# Mutating an antibody Fv against a Photobacterium transposase DDE domain protein

The starting design is an antibody Fv that sits across a mostly helical face of a transposase DDE domain-containing protein from Photobacterium. All structures and binding changes here come from computation, and none has been checked by measurement.

Target sequence: MKQAASCYQAFFSAEDRFLNPHIVPGFEPDVIVDFIQSGLTLAGCYQSGTQMPNPLLQELFLRRVFFNLLQAINHRGHSRIFRRVCWDYLHCPLLALKKFYGNSEDGRRRFQRLQREIRQVQHSSGF

Starting design: VH: QVQLQHSGGGLEQPGGSLRISCAASGFTVRSYKMSWVRQAPGKGLQWVSTIEAGVDVTHYADSVRGRFTVSRDTSKNMVYLQMNSLRVEDTALYYCVKGGYKFGFWGQGTLVTVSS VL: DIQMTQSPATLSVSPGETVTLSCRASQSVIKFLAWYRHKAGQAPMILVSGASSRASGAPARFSGSGYGTEFTLTITSLQSEDFAVYYCLQTLQYPFTFGQGTKVEVK

A model of the two together, with the target as the first chain:
């Protein structure tokens, strides 16, 4: 679908900018927020009730946003300010994943694993 | 210092065309989402279009889709809105907006009037 | 499309008062919500982004809160320049949509 292709283009462009420390000097929350927004938009293309529902792809892109932020928070190659902004926005994909996993016993266990990942990164990064 | 300078507004007839422009200084337009927002007389703010950062992906409000085209010229650090098949309801003050979370910076706007 | 509904439509208050403006989304926008002040004859000014992050250059008397579908902007100790129209904007998904505005006017 042409809409999905545009979502992929926007997401991969935003992800490349997010992962490339040479593009953005200093404190640049737009790079981080654009990455999150484009990733959530792409995952939304696969949400139930859309033209192409696919829960596996929806989960994959939600998790890709979440874990890319976690990796950036724990990556010493990034400035403290960049890592702090990633930390401050981590709840955006986290809460989208909470909604996705729902209230089932399995869903609660999957969400609890994400919370454990956050605690480990918080401890190792000092946030 | 971030600045957004508008140009190209004016009076047109229904069915006519007009291009409005936004010259940016203090930042590189390709590095940010750039948006157009308009306000018709006596009405609230309405998002019109956005061009994505770093890639030529564009988005439009339903009311302008197929008639308006947002673009940028990176060498001149300019954003454009080409408005074709103008209608009376397109009469508005058009703002160029730098996307972003630190400032969300708006130009002063340019008036477009569509009247027979 | 996500509809943004602001309340009240008009608020008549005196300088120095504390006011709270509301914005409701028809479906969750998570924290992709910004607030603007629009004074007649001037460009809109961003006050808050990310639902609760006060924008650089915005006076400290402005604070935002909310998540999901319910958002508020609080203005403490209202100043003369705060008599204006206030808009919320969601930027989670296209089309980006503004609320219809809340006019804050002098009593």
């Amino acid at each position: 679908m042409k809409q999905a292709a545009s979502c992929y283009q926007a997401f991969f462009s935003a992800e490349d900018r997010f992962l490339n420390p040479h593009i953005v000097p200093g404190f640049e929350p737009d790079v981080i927020v654009d990455f999150i927004q484009s990733g959530l938009t792409l995952a939304g293309c696969y949400q139930s009730g859309t033209q192409m529902p696919n829960p596996l792809l929806q989960e994959l892109f939600l998790r890709r946003v979440f874990f890319n932020l976690l990796q950036a928070i724990n990556h010493r190659g990034h400035s403290r300010i960049f890592r702090r902004v990633c930390w401050d926005y981590l709840h955006c994909p986290l809460l989208a994943l909470k909604k996705f996993y729902g209230n089932s016993e399995d869903g609660r266990r999957r969400f609890q694993r994400l919370q454990r990942e956050i605690r480990q990164v918080q401890h190792s990064s000092g946030f | 210092q971030v600045q957004l300078q508008h140009s190209g507004g004016g009076l047109e007839q229904p069915g006519g065309s007009l291009r409005i422009s936004c010259a940016a200084s203090g930042f590189t337009v390709r590095s940010y989402k750039m948006s157009w927002v308009r306000q018709a007389p006596g009405k609230g703010l309405q998002w019109v279009s956005t061009i994505e950062a770093g890639v030529d992906v564009t988005h439009y409000a339903d009311s302008v889709r197929g008639r308006f085209t947002v673009s940028r010229d990176t060498s001149k650090n300019m954003v454009y809105l080409q408005m074709n098949s103008l209608r009376v309801e397109d009469t508005a003050l058009y703002y160029c907006v730098k996307g972003g979370y630190k400032f969300g910076f708006w130009g002063q706007g340019t008036l477009v009037t569509v009247s027979s | 499309d996500i509809q943004m509904t602001q309340s009240p439509a008009t608020l008549s208050v005196s300088p120095g008062e504390t006011v709270t403006l509301s914005c409701r989304a028809s479906q969750s926008v998570i924290k992709f919500l910004a607030w603007y002040r629009h004074k007649a004859g001037q460009a809109p000014m961003i006050l808050v982004s990310g639902a609760s992050s006060r924008a650089s250059g915005a006076p400290a008397r402005f604070s935002g809160s909310g998540y999901g579908t319910e958002f508020t902007l609080t203005i403490t100790s209202l100043q003369s320049e705060d008599f204006a129209v206030y808009y919320c904007l969601q930027t989670l998904q296209y089309p980006f949509t503004f609320g219809q505005g809340t006019k804050v006017e002098v009593k």

Numbering runs sequentially along each chain instead of following an antibody scheme.

Heavy CDR-H2 covers one helix, with E52, V55 and V57 against target S6, Q9, A10 and S13. In the middle, heavy Y32, K33 and Y101 meet target P29, D30, V33, D34 and Q37. Light F32 lies on target V33, I36, Q37 and C92, and the light L92 backbone hydrogen-bonds to target Q37. Light I30, K31 and Y67 reach target C92, H91 and L95, respectively.

Each variant is built on and compared with the baseline, meaning the best design so far.

## Heavy A53I/Y101K

Heavy A53 grazes target S13 and R17. Heavy Y101 rests on target P29, D30 and V33, with a backbone hydrogen bond to D30. Introduced into the starting design, A53I/Y101K produces a large predicted loss in binding.

The variant cannot be placed reliably on the target. Isoleucine may crowd the helix, or lysine may suit the nonpolar P29/V33 surface poorly, but the two effects cannot be separated. The baseline stays.

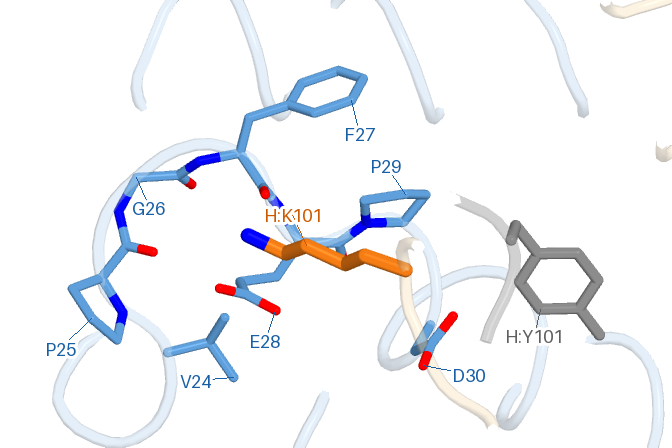
Heavy Y101K, laid onto the earlier pose near target F27, P29 and D30, with the old side chain gray, the new one orange and target residues blue. Only one of the repeated predictions is pictured each time, with dashes for its possible hydrogen bonds; the discussion ignores those that don't recur across predictions.

## Heavy G99P

Heavy G99, in CDR-H3, only brushes target D30. All told, the G99P variant is predicted to bind more strongly, and it becomes the baseline.

The proline has no consistent target contact. Heavy K98 now meets target F27 and light K31 meets C92, while heavy Y101 stops packing against D30 and light F32 leaves C92. Proline restricts the backbone, so it may hold the loop in a useful shape.

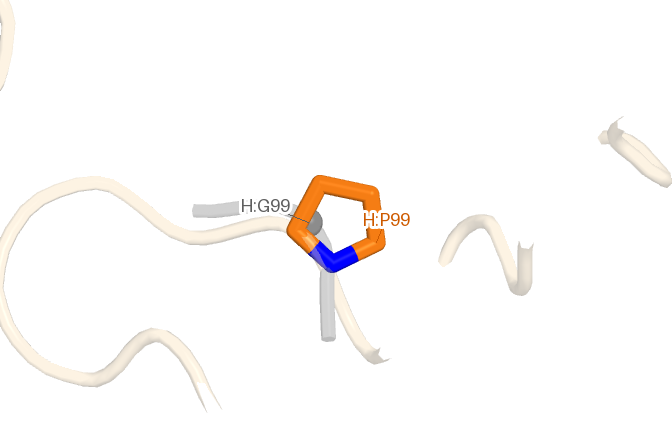
Heavy G99P, with no target residue close enough to be drawn.

## Heavy Y101A

Here Y101A is examined. In this baseline the tyrosine touches target P29, V33 and Y89, hydrogen-bonds to Y89 and keeps its backbone bond to D30. Predicted binding is essentially unaffected, so the tyrosine stays.

Alanine retains the P29 contact and the backbone bond, and light F32 regains target C92. The ring looks dispensable, which suggests that the main chain matters more at this position.

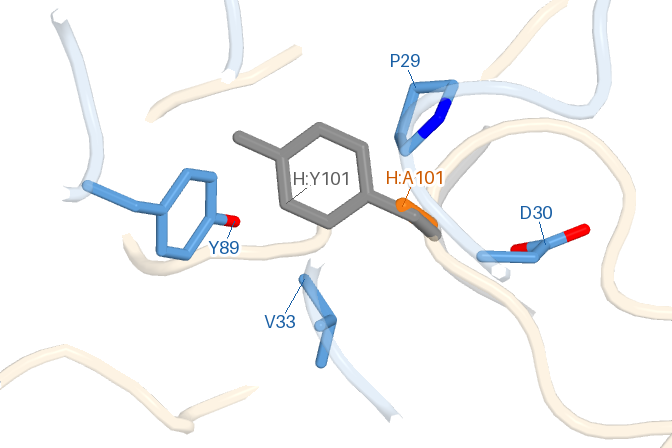
Heavy Y101A beside target P29, D30, V33 and Y89.

## Heavy S31K/K102Y

Heavy S31 skims target R17, and heavy K102 has no lasting contact. Added to the baseline, S31K/K102Y produces a predicted loss in binding and is dropped.

Heavy K31 still only skims R17, while heavy Y102 reaches target V33. A new hydrophobic contact would normally seem helpful, so the contacts don't explain the loss.

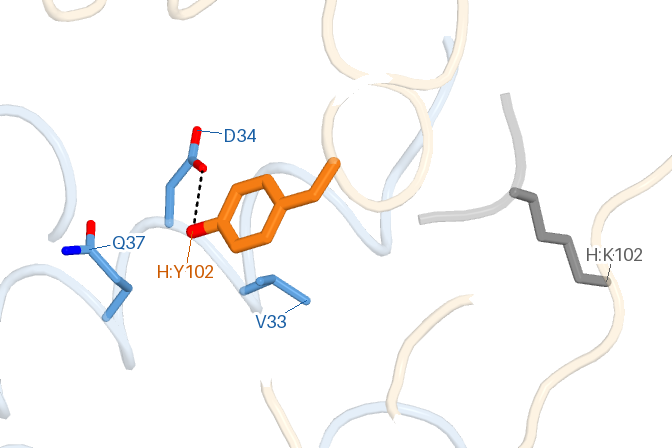
Heavy K102Y near target V33, D34 and Q37, with the old binder laid onto the new pose.

## Heavy S31K and light I30L/Y94F

Heavy S31 again starts at the fringe of target R17. Light I30 touches target C92, and light Y94 grazes Q37. Overall, this variant is predicted to bind more strongly, and all three mutations are carried forward.

Each new residue has much the same contact as the old one, but light F32 gains target Y89. The light chain may settle better against this hydrophobic patch, though no single mutation can take the credit. S31K is evidently tolerable, which casts suspicion on K102Y in the previous variant.

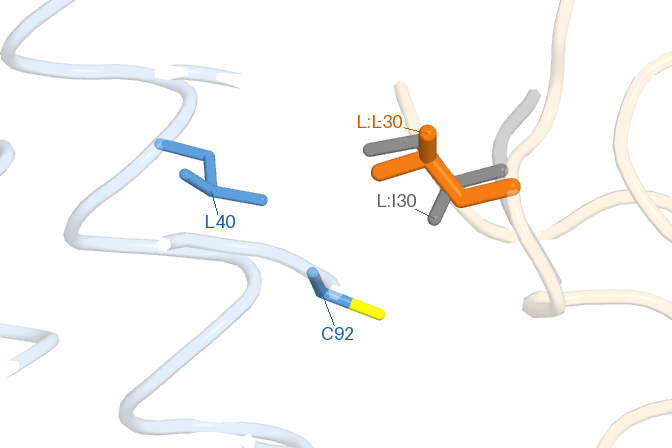
Light I30L beside target L40 and C92.

## Heavy K31G/V57T/F103R

Next comes K31G/V57T/F103R. Heavy K31 is marginally in touch with target R17, heavy V57 sits against S6 and Q9, and heavy F103 lies on G26 and F27. Predicted binding is diminished, and the baseline stands.

Glycine remains marginal at R17, threonine only brushes S6 and Q9, and arginine has no stable contact. Heavy V55 also loses target S13. Swapping two nonpolar side chains for polar ones probably loosens the packing at both sites.

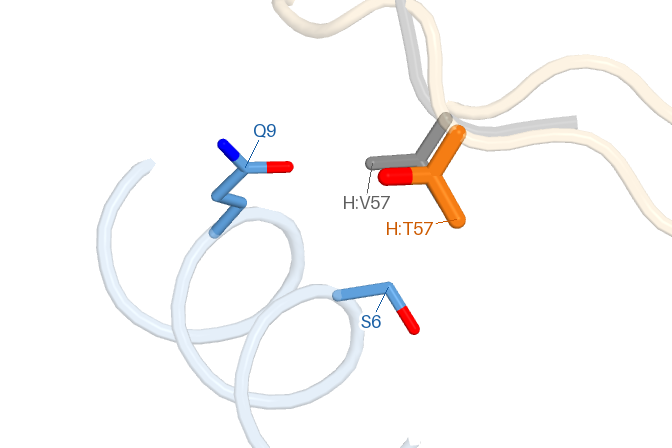
Heavy V57T beside target S6 and Q9.

## Light G50R

Light G50, in CDR-L2, just reaches target Y89. On its own, G50R produces a large predicted loss in binding and is discarded.

The arginine lies against Y89 and hydrogen-bonds to it, and the light T91 backbone gains a bond to target Q37. However, heavy Y101 and light F32 both stop packing against Y89, and F32 also loses Q37. A side chain here seems to compete for space with its neighbours.

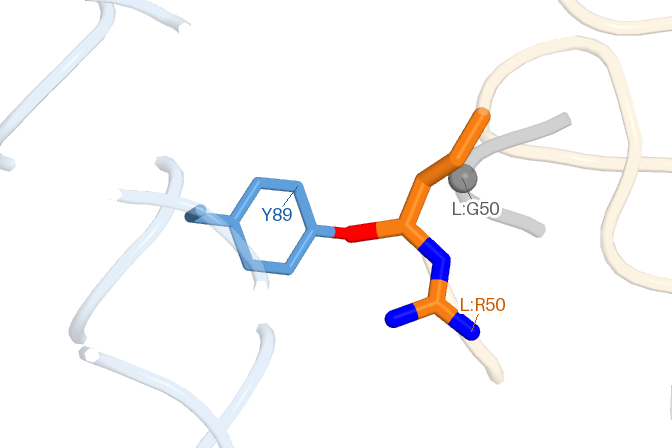
Light G50R beside target Y89.

## Light K31Q/G50L/F96Y

Light K31 hydrogen-bonds to the target D88 backbone and lies along Y89, H91 and C92. Light G50 and F96 graze target Y89 and Q37, respectively. Taken together, K31Q/G50L/F96Y is predicted to bind more weakly and is not kept.

Glutamine retains only C92, leucine contacts V33 and Y89, and tyrosine hydrogen-bonds to Q37. The heavy chain gains contacts with target R17 and H22, and Y101 replaces K33 in bonding to Q37. Heavy Y101 loses its packing against Y89, and light L30 leaves C92. Losing the lysine's reach and filling position 50 are both plausible costs.

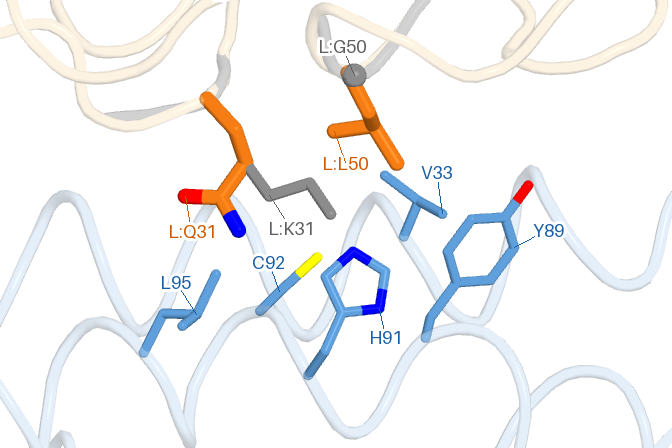
Light K31Q/G50L near target V33, Y89, H91 and C92, with the old binder laid onto the new pose.

## Heavy R30G/G104S

This variant tests R30G/G104S, at two heavy positions without regular target contact. Predicted binding is enhanced, and the pair joins the baseline.

Neither new residue engages the target, but heavy Y101 gains a hydrogen bond to target Y89. Given the Y101A result, that bond is a thin explanation. An indirect effect on loop shape is possible, from either mutation or both.

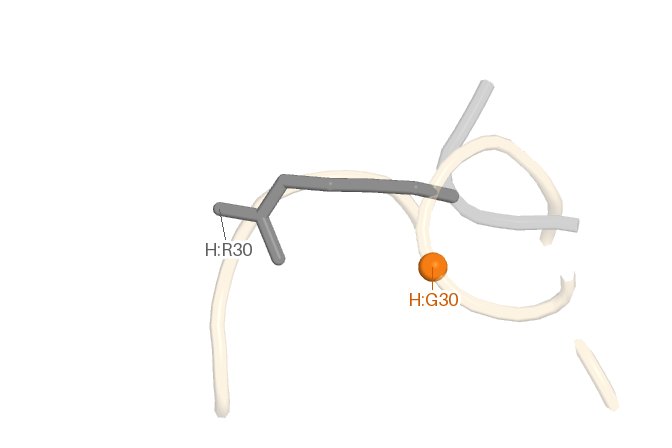
Heavy R30G, with no target residue near enough to be drawn.

## Heavy G54F

Heavy G54, in CDR-H2, lightly touches target S13. Introduced into the baseline, G54F produces a large predicted loss in binding, so glycine stays.

No trustworthy pose emerges. There may be no room for a ring so close to the helix, or the turn may need a backbone geometry that glycine adopts most easily.

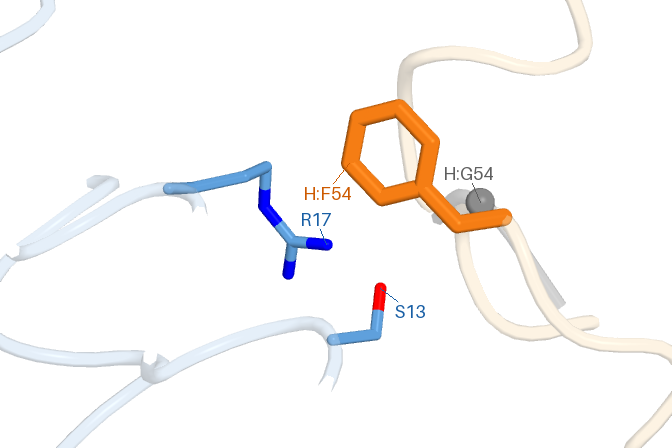
Heavy G54F, laid onto the earlier pose near target S13 and R17.

## Heavy V55I/Y101F/F103Y

Heavy V55 contacts target Q9 and S13. Heavy Y101 rests on P29, V33 and Y89 and bonds to D30 and Y89, while heavy F103 now only grazes G26. All told, V55I/Y101F/F103Y is predicted to bind about the same, and the baseline is unchanged.

Isoleucine keeps both contacts. Heavy F101 loses Y89 but retains P29, V33 and the backbone bond to D30, and heavy Y103 makes no consistent contact. Heavy K33 and E52 lose their packing against target D34 and A10. As with Y101A, the tyrosine's contact with Y89 appears optional.

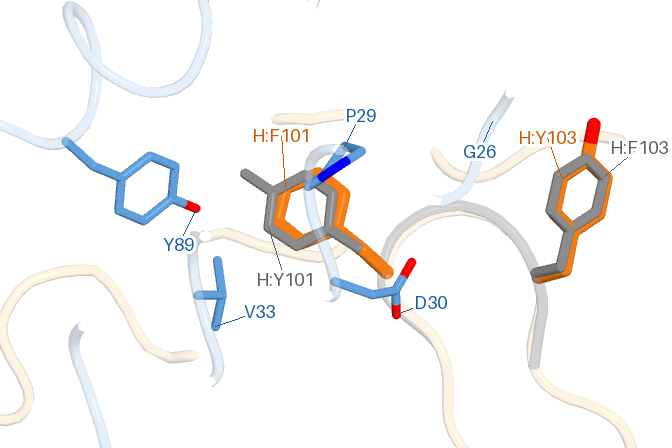
Heavy Y101F/F103Y near target G26, P29, D30, V33 and Y89.

## Heavy V57L/K98D and light F32N

Here three mutations are examined together. Heavy V57 touches target S6 and Q9, heavy K98 brushes F27, and light F32 covers V33, I36 and Q37. Predicted binding is greatly diminished, and none is kept.

The binding position becomes uncertain. Asparagine is a poor chemical match for V33 and I36, and aspartate may be repelled by target D30. Leucine could also contribute.

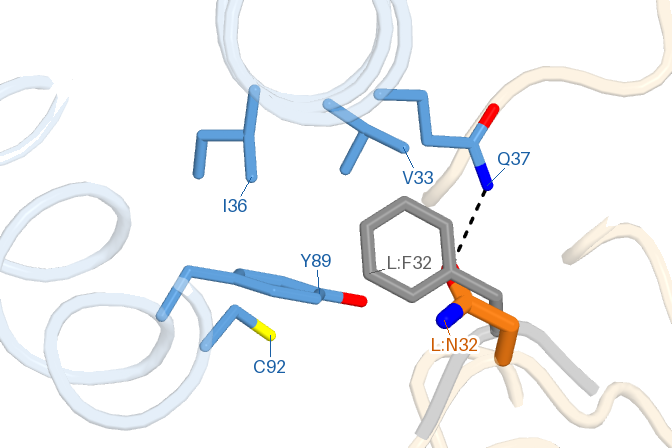
Light F32N near target V33, I36, Q37, Y89 and C92.

## Heavy G54H and light K31N/F32V

Heavy G54 skims target S13. Light K31 bonds to the D88 backbone and touches Y89 and H91, and light F32 lies on V33, I36 and Q37. The combination produces a large predicted loss in binding and is set aside.

Again there is no dependable pose. G54H echoes G54F by putting a ring in the turn, while both light mutations shorten side chains that reach the target. Any of the three could be responsible.

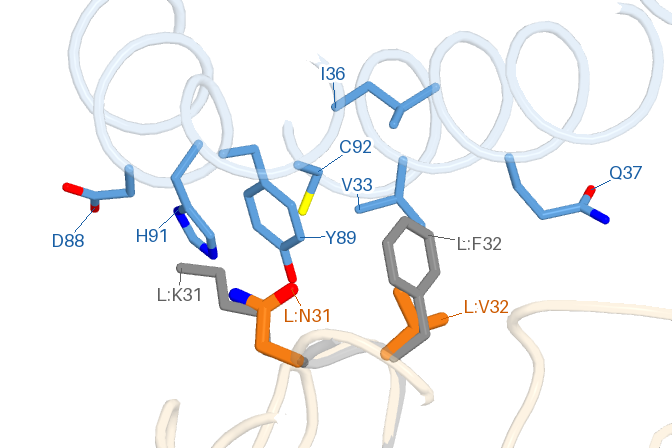
Light K31N/F32V, laid onto the earlier pose near target V33, I36, Q37, D88, Y89 and H91.

## Heavy K98G and light F32I

Heavy K98 is at the edge of target F27, and light F32 spans V33, I36 and Q37. Overall, this variant is predicted to bind far more weakly, so the baseline holds.

Glycine has no stable contact, and isoleucine keeps only V33. Heavy F27 and Y32 pick up target F27 and D30, but heavy Y101 loses P29 and its backbone bond to D30. Heavy E52 also ends up near the like-charged target D34. Hydrophobicity alone may not replace the broad ring, although K98G could share the blame.

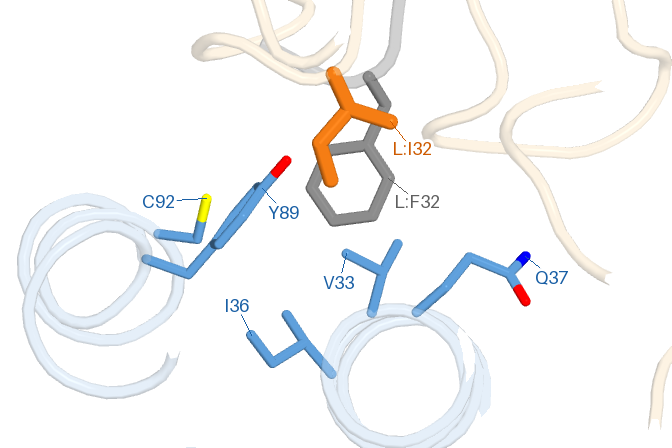
Light F32I near target V33, I36, Q37, Y89 and C92.

## Light F32S

Now F32S is examined alone, replacing the ring that lies on target V33, I36 and Q37. Predicted binding is sharply diminished, and phenylalanine stays.

The variant finds no reliable placement. This single change is enough for a large loss, and together with the asparagine, valine and isoleucine variants it suggests that the patch needs a large, flat, nonpolar side chain.

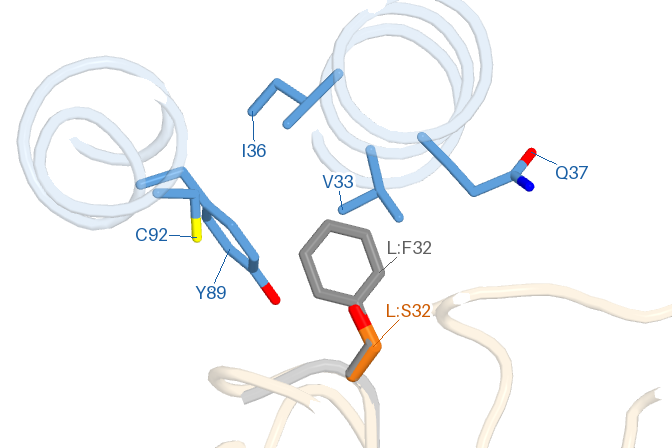
Light F32S, laid onto the earlier pose near target V33, I36, Q37, Y89 and C92.

## Heavy P99L and light G50S/L92K

Heavy P99 grazes target D30, light G50 grazes Y89, and the light L92 backbone bonds to Q37. Introduced into the baseline, these mutations produce a predicted loss in binding and are not adopted.

Leucine stays marginal at D30, and light K92 preserves the backbone bond. Serine touches and hydrogen-bonds to target Y89, while heavy Y101 loses its own bond there. Heavy K98 gains a salt bridge with target D30, and heavy K98 and F105 both meet target F27. These gains leave the loss unexplained, though removing the proline and filling light position 50 are both suspects.

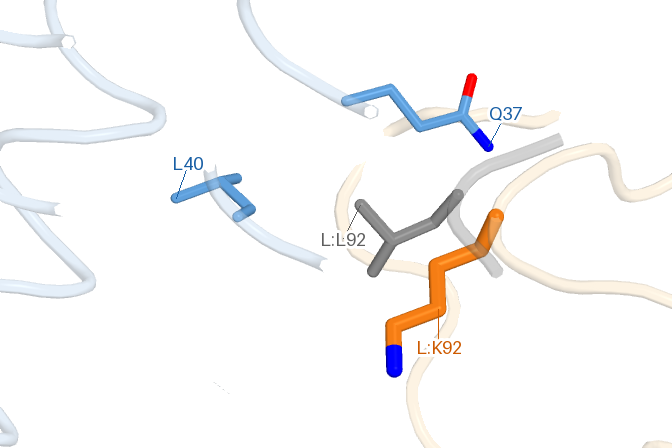
Light L92K beside target Q37 and L40.

## The final design and what the target wants

The best design carries heavy R30G/S31K/G99P/G104S and light I30L/Y94F. It is predicted to bind far more strongly than the start, with a confidently modelled interface.

Final design: VH: QVQLQHSGGGLEQPGGSLRISCAASGFTVGKYKMSWVRQAPGKGLQWVSTIEAGVDVTHYADSVRGRFTVSRDTSKNMVYLQMNSLRVEDTALYYCVKPGYKFSFWGQGTLVTVSS VL: DIQMTQSPATLSVSPGETVTLSCRASQSVLKFLAWYRHKAGQAPMILVSGASSRASGAPARFSGSGYGTEFTLTITSLQSEDFAVYYCLQTLQFPFTFGQGTKVEVK

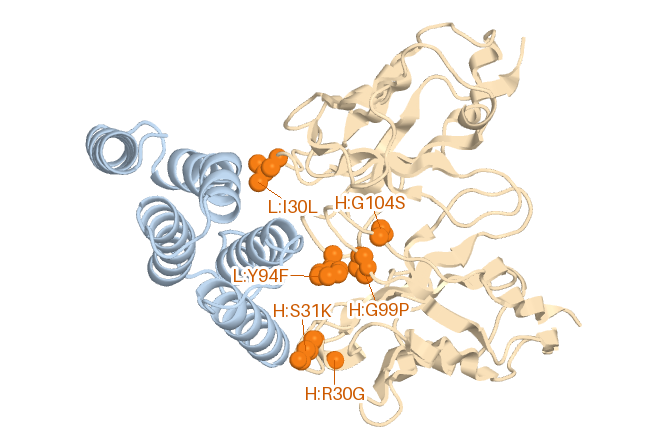
The whole final complex, with the target pale blue, the binder pale orange and the side chains that differ from the start as orange spheres.

Most clearly, the predictions favor phenylalanine at light 32, covering target V33, I36 and Q37. Beside it, they favor a long lysine at light 31 reaching target D88, Y89 and H91, although that position is never changed alone. Light L30 supplies a nonpolar contact with target C92.

In the centre, the favored designs keep backbone hydrogen bonds from heavy 101 to target D30 and from light 92 to Q37. Heavy 101 tolerates alanine or phenylalanine, and proline is favored at heavy 99, probably for loop shape. In the final model, heavy K33 forms a salt bridge with target D34, the heavy A53 backbone bonds to S13 and R17, and compact valines at heavy 55 and 57 cover S6, Q9 and S13.

The predictions argue against smaller or polar residues at light 32, rings at heavy 54 and replacing the glycine at light 50. Several variants add contacts yet lose predicted binding, so the favored approach is to preserve the existing packing and adjust the loops around it.